# Mutating a minibinder against a DUF3189 protein

The site on this DUF3189 domain-containing protein from Eubacteriales poses a mixed chemical problem. A helix and neighboring strands present aliphatic and aromatic side chains, bordered by polar loops. A binder must cover the nonpolar surface without leaving buried polar groups unpaired.

Target sequence: MSGGEQRLVKQLIFYSDTGFPFSILAAAIRTGRLPTDRRPQIKELASVLRHGMGKGDASIYSFEKEADGEKCLALWTHGQGDMVQRAITSFLGLYQIENYTLVKLDYEKTPVMTVGTWLTKLPLLRDTGLGLIHRSIKDIYDELIKDANPIQ

Starting sequence of the 91-residue, three-helix binder: MEKRLNKMIDTTLDITKQAVKKIIEDDGDLEDFLKNIDKLRKLLKEAAKEYAKENGDDDDLSEKEEQEILRDIYKTVWSKLKKEVKEQRQQ

Computed backbone of the complex, before any changes:
Amino acid sequence: MSGGEQRLVKQLIFYSDTGFPFSILAAAIRTGRLPTDRRPQIKELASVLRHGMGKGDASIYSFEKEADGEKCLALWTHGQGDMVQRAITSFLGLYQIENYTLVKLDYEKTPVMTVGTWLTKLPLLRDTGLGLIHRSIKDIYDELIKDANPIQ
Amino acid sequence: MEKRLNKMIDTTLDITKQAVKKIIEDDGDLEDFLKNIDKLRKLLKEAAKEYAKENGDDDDLSEKEEQEILRDIYKTVWSKLKKEVKEQRQQ
Repeated sequence: MSGGEQRLVKQLIFYSDTGFPFSILAAAIRTGRLPTDRRPQIKELASVLRHGMGKGDASIYSFEKEADGEKCLALWTHGQGDMVQRAITSFLGLYQIENYTLVKLDYEKTPVMTVGTWLTKLPLLRDTGLGLIHRSIKDIYDELIKDANPIQ
Repeated sequence: MEKRLNKMIDTTLDITKQAVKKIIEDDGDLEDFLKNIDKLRKLLKEAAKEYAKENGDDDDLSEKEEQEILRDIYKTVWSKLKKEVKEQRQQ
């Protein structure tokens, strides 16, 4: 390879406005931590979400694909996704940095998702919250798979 | 409030320059750059709370007000960076 293309590794950045972990789930699917041929088991979700959520109030998580070391990022924009997207593209465009793809995860947040997310923040109710999250993603999991593997 | 805003602009400018340099050094890894965007939001919230406390005002910024201030900070920082890039090309 010529030196130009190999110096800047392309990154997928999944982002969502909400506190529901859509972006973490998509990154986990992309990197092989969640399945693409079936619905995930609760213990698989627990592993992915506890690992990512164990950093407290962090808005950014990174995932690495075991097969080739591909790194993708999961971002929570706190309701400011359009402004953050414009800031990223404007600043990086000024320096001609284009080695990334932004994927917005703009799913409808259901009441079960909201309650499940809230319960995972309470230590005594965390497993109940994970169960609700597991139920809440059944109907959107195929869309998550598609969005986690965008056509380039 | 103007002095706090100018300090946030200067802090954002410095952090953005350092983060862009690190992208190149780390072969295009954007993680620290994205962390700096989130850090600015947290710094704005802290500054707004300190300002309200100093003035005896209990009013927090609304989400809309926060977005507008952050947008203005980003636009100002972008304009300053564009000017610096142009000046460097003329040397």

All structures and binding effects described here are computed, not measured in a laboratory.

## Round 1: F33W+E66Q+L81E

Binder F33 rests against target I88, F91 and L92, E66 hydrogen-bonds to target Q80, and L81 touches target F91. With these mutations included, the binder is predicted to fall far short of the starting design. No reliable pose emerges. Crowding by tryptophan or charge beside a nonpolar patch could be responsible.

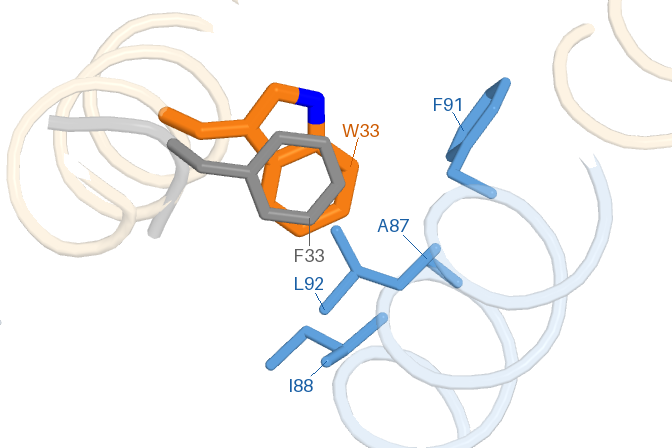
F33W with target A87, I88, F91 and L92, showing the old side chain in gray, the new in orange and target residues in blue. The close-ups each come from a single predicted structure, whose polar contacts are dashed; the discussion ignores those that don't recur across predictions.

## Round 2: L30F+Y74F

Binder L30 contacts target L92 and Y100, and its backbone bonds to target Q11. Y74 covers target M83, A87 and F91. For this pair, predicted binding ends up worse. F30 reaches more residues, but its backbone bond disappears, as do the hydrogen bonds from binder loop residues D27, G28 and D29. The larger ring may displace that loop. F74 also loses target M83.

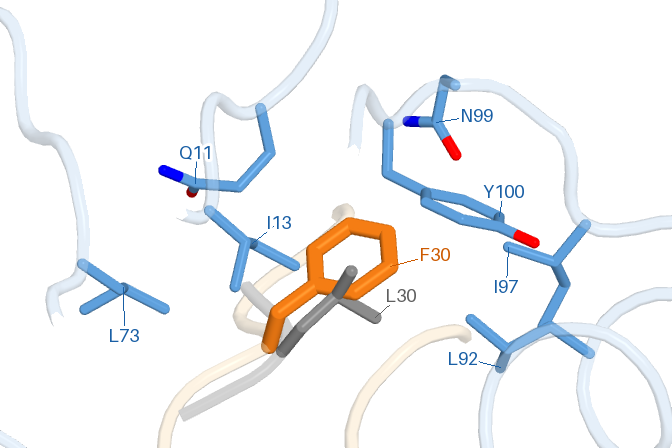
L30F with target Q11, I13, L92 and Y100.

## Round 3: V20M+G28K+L81I

Binder V20 touches target Y95, the G28 backbone bonds to target N99, and L81 meets target F91. With these mutations present, the binder's modelled hold loosens. M20 adds target L92 and I81 retains target F91, but the binder loop loses its hydrogen bonds, perhaps because it needs glycine's backbone freedom.

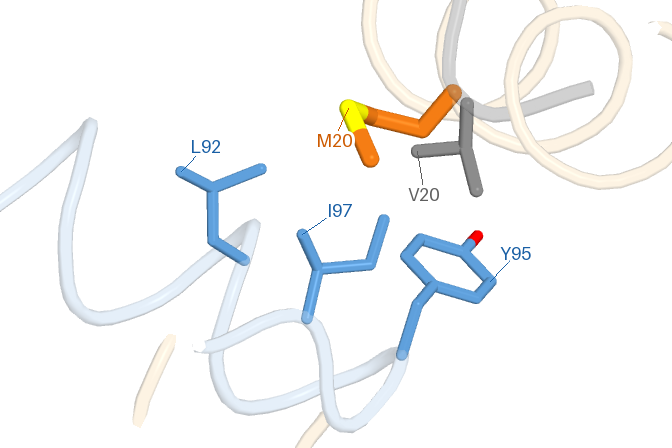
V20M with target L92, Y95 and I97.

## Round 4: V20P+G28A+W78F

Binder V20 and G28 meet target Y95 and N99, respectively. W78 lies against target S90 and F91, bonding to the former's backbone. Relative to the working design, the predicted interaction is far weaker. F78 loses that bond and trades target F91 for L94, while the loop bonds vanish again. Proline may also distort helix 1.

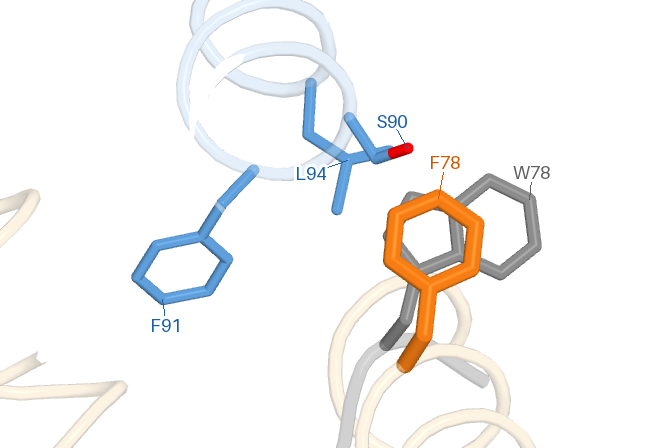
W78F with target S90, F91 and L94.

## Round 5: F33W+K35W+R41Y

Binder F33 sits on target I88, F91 and L92, K35 touches target I60, and R41 hydrogen-bonds to target H78. This variant is predicted to engage far less strongly than the working design. Its placement is uncertain, so contacts offer no explanation. F33W is shared with round 1, making it a suspect, though it is not isolated.

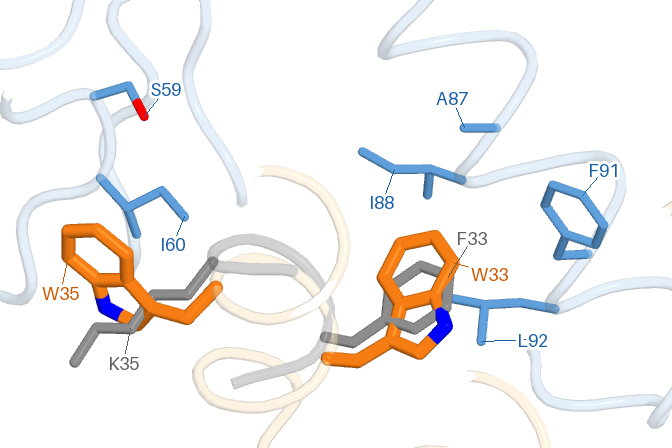
F33W+K35W with target I60, I88, F91 and L92.

## Round 6: D29Y+K35L+R89A

Binder D29 hydrogen-bonds to target Q11 and forms a salt bridge with target K71. K35 touches target I60, and R89 grazes target Q96. As long as it carries these mutations, the binder is expected to underperform the working design. L35 retains target I60, while Y29 lies against target V9 and K71, packing that may not repay the lost polar pairings.

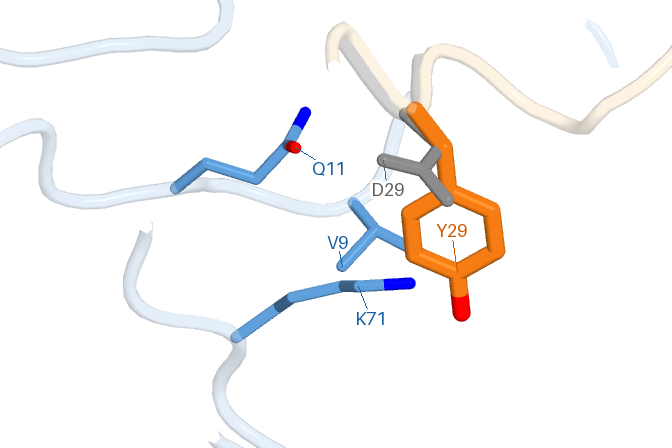
D29Y with target V9, Q11 and K71.

## Round 7: R41L+R71W

Binder R41 bonds to target H78, and R71 only brushes target M83. Here, computed binding ends up about as before, and neither mutation is kept. L41 meets target Q80 and V84, while W71 covers target D82, M83 and R86. The added packing may simply offset the lost hydrogen bond.

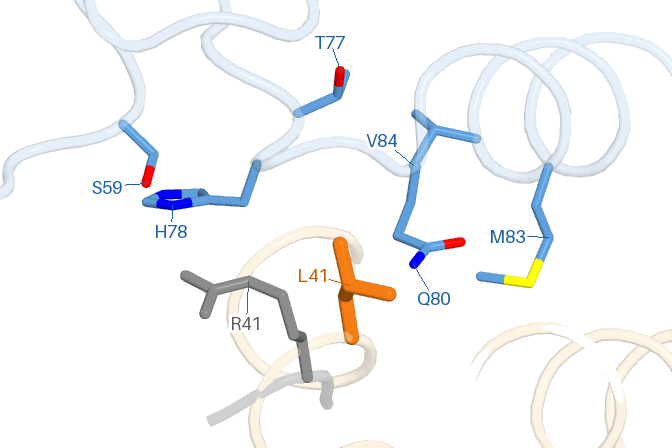
R41L with target H78, Q80 and V84.

## Round 8: D38Q+Y74W+W78Y

Binder D38 hydrogen-bonds to target S59, Y74 covers target M83, A87 and F91, and W78 meets target S90 and F91. With all three mutations present, the predicted hold tightens, and this becomes the working design.

Q38 bonds to the backbone of target S59 and W76, plausibly because glutamine reaches farther and can donate hydrogen bonds. W74 preserves the old packing, and Y78 gives up a backbone bond but adds target L94. Individual contributions remain unresolved.

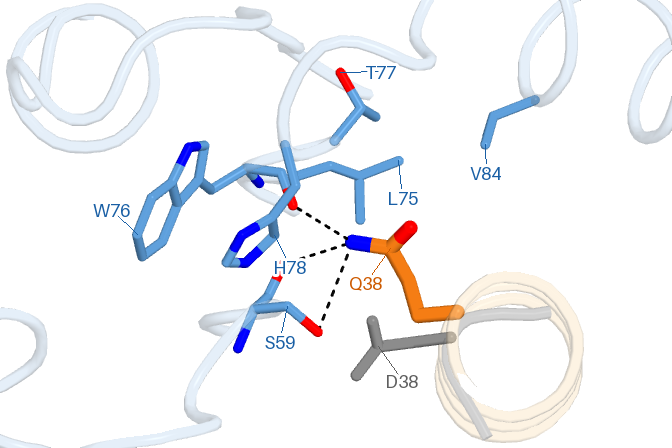
D38Q with target S59, L75 and W76.

## Round 9: F33L+K45T

In the working design, F33 contacts target I88 and L92, and K45 touches target Q80. The mutations make the modelled interaction far weaker. Although T45 hydrogen-bonds to target Q80, L33 loses target I88 and binder I37 loses target F91. Leucine may underfill the space the ring occupied.

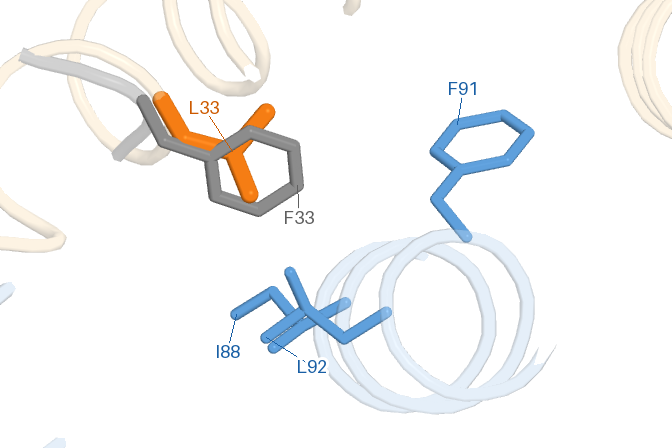
F33L with target I88, F91 and L92.

## Round 10: I23L+E31R+L81R

Binder I23 touches target I97, E31 pairs with target K71 and bonds to target S62, and L81 meets target F91. This variant engages far less strongly in the prediction. L23 keeps its contact, but R31 sets a positive charge beside target K71, probably turning attraction into repulsion. R81 bonds to target Y95, yet brings charge onto a nonpolar surface.

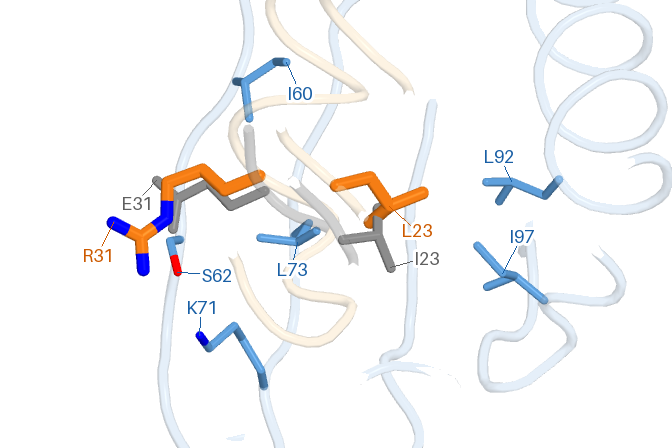
E31R+I23L with target S62, K71, L73 and I97.

## Round 11: E31V+K35R+I37L

Binder E31 forms the salt bridge with target K71, K35 touches target I60, and I37 meets target F91. With these mutations included, the binder is expected to track the working design closely, and they are not retained. V31 touches only target L73, R35 keeps target I60, and L37 shifts to target A87 and I88. The salt bridge appears dispensable, unless the other mutations compensate.

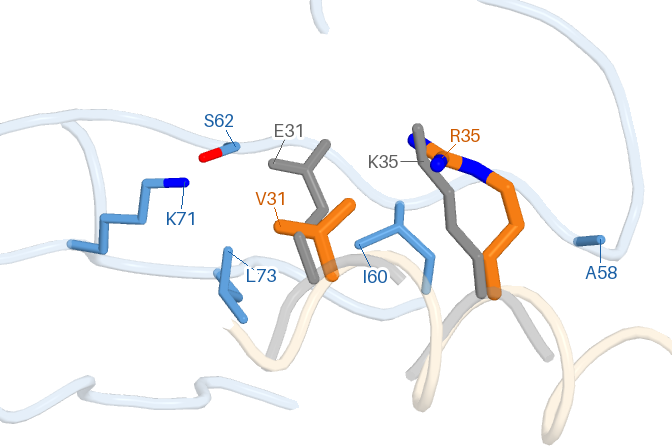
E31V+K35R with target I60, K71 and L73.

## Round 12: F33L+K45L

Binder F33 lies against target I88 and L92, and K45 against target Q80. As for this pair, predicted binding ends up far worse. L33 again loses target I88, and L45 makes no lasting contact. The parallel with round 9 points to the missing ring, although both variants also remove K45.

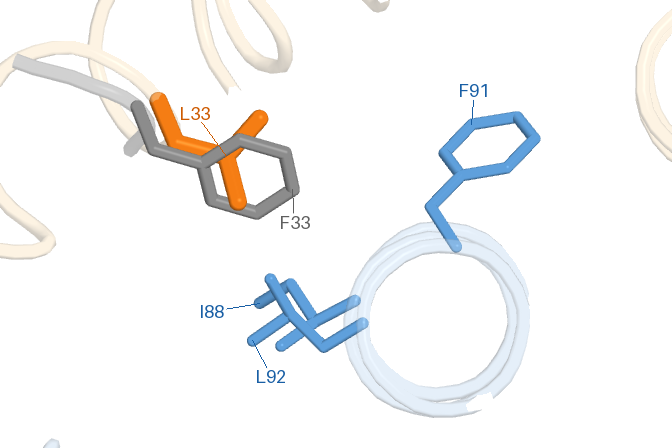
F33L beside target I88, F91 and L92.

## Round 13: L34Y+K82M

Binder L34 nestles among target I13, I60, L73, L75 and I88, while K82 touches target L94. With both mutations present, the computed hold loosens greatly. No dependable pose is found, but leucine's enclosed setting suggests little room for a larger, hydroxyl-bearing ring.

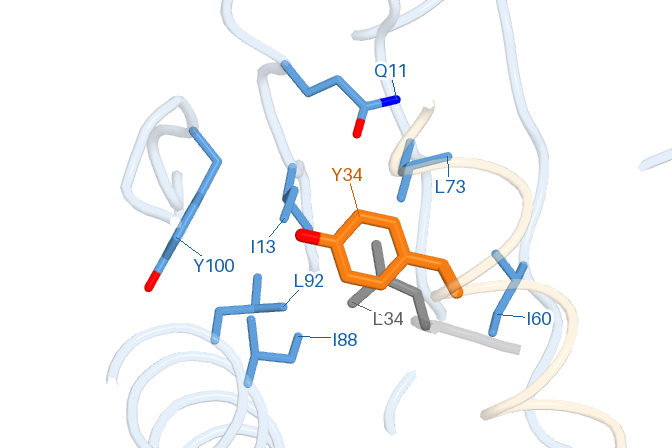
L34Y with target I13, I60, L73 and I88.

## Round 14: I24A+L81V

Binder I24 has no persistent target contact, and L81 touches target F91. Relative to the working design, these mutations strengthen the predicted interaction, and both carry forward. A24 meets target Y95, V81 adds target L94, and binder V20 gains target F91 and L92. Smaller side chains may let the helices settle closer, outweighing the loss of the binder's G28 hydrogen bond and D29 salt bridge.

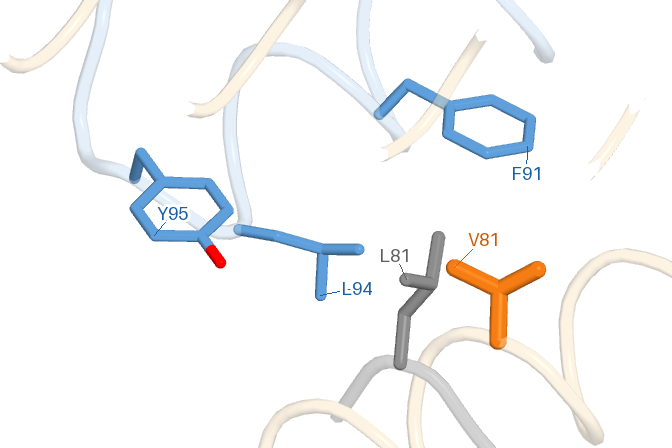
L81V with target F91, L94 and Y95.

## Round 15: V20L+E63K

Binder V20 now contacts target F91, L92 and Y95, while E63 has no stable partner on the target. The variant is predicted to engage more strongly and becomes the working design. L20 touches the same residues, perhaps filling the space better, and binder R41 and R89 gain backbone-mediated bonds to target Q80 and L94, respectively. K63 makes no lasting contact, though a longer-range charge effect is possible.

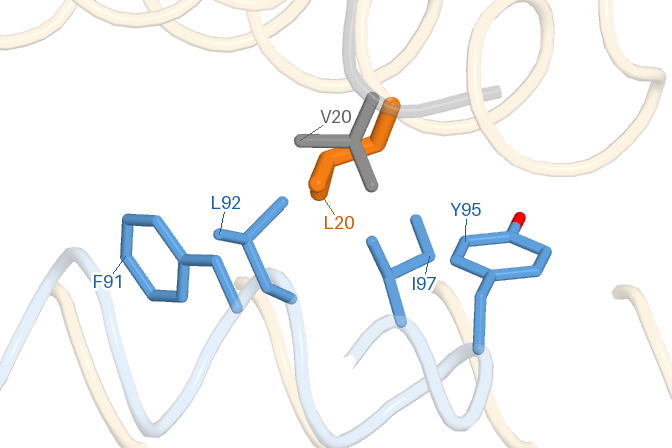
V20L with target F91, L92, Y95 and I97.

## The resulting design

The best design carries V20L+I24A+D38Q+E63K+Y74W+W78Y+L81V and is predicted to bind far better than the start, with a confidently modelled interface.

Final sequence: MEKRLNKMIDTTLDITKQALKKIAEDDGDLEDFLKNIQKLRKLLKEAAKEYAKENGDDDDLSKKEEQEILRDIWKTVYSKVKKEVKEQRQQ

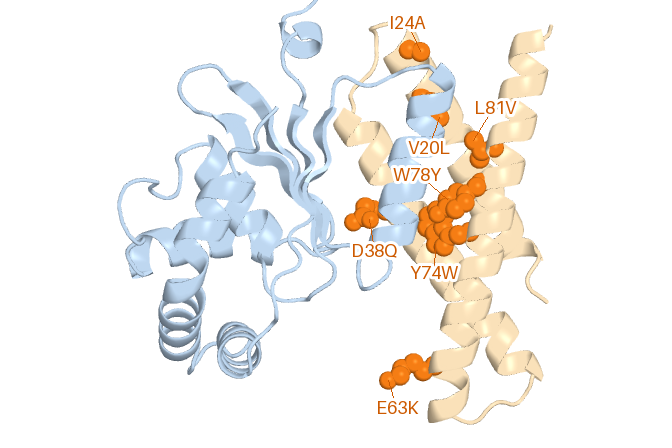
The final complex, with the target in pale blue, the binder in pale orange and side chains that differ from the start as orange spheres.

## What the predictions favor

The predictions favor a closely fitted hydrophobic center: phenylalanine at binder position 33 against target I88, F91 and L92, and leucine at 34 against the target strands. Around target F91 and Y95, they favor leucine at binder position 20 with small nonpolar residues at 24 and 81. Aromatics at binder positions 74 and 78 cover the target helix and offer hydrogen bonds, while glutamine at 38 pairs with target backbone.

Because mutations come in groups, the cautions are inferences. The predictions argue against resizing binder F33, enlarging L34, or placing proline at 20 or charge at 81. Binder position 31 appears to accept glutamate or valine, but a positive charge there, facing target K71, is best avoided.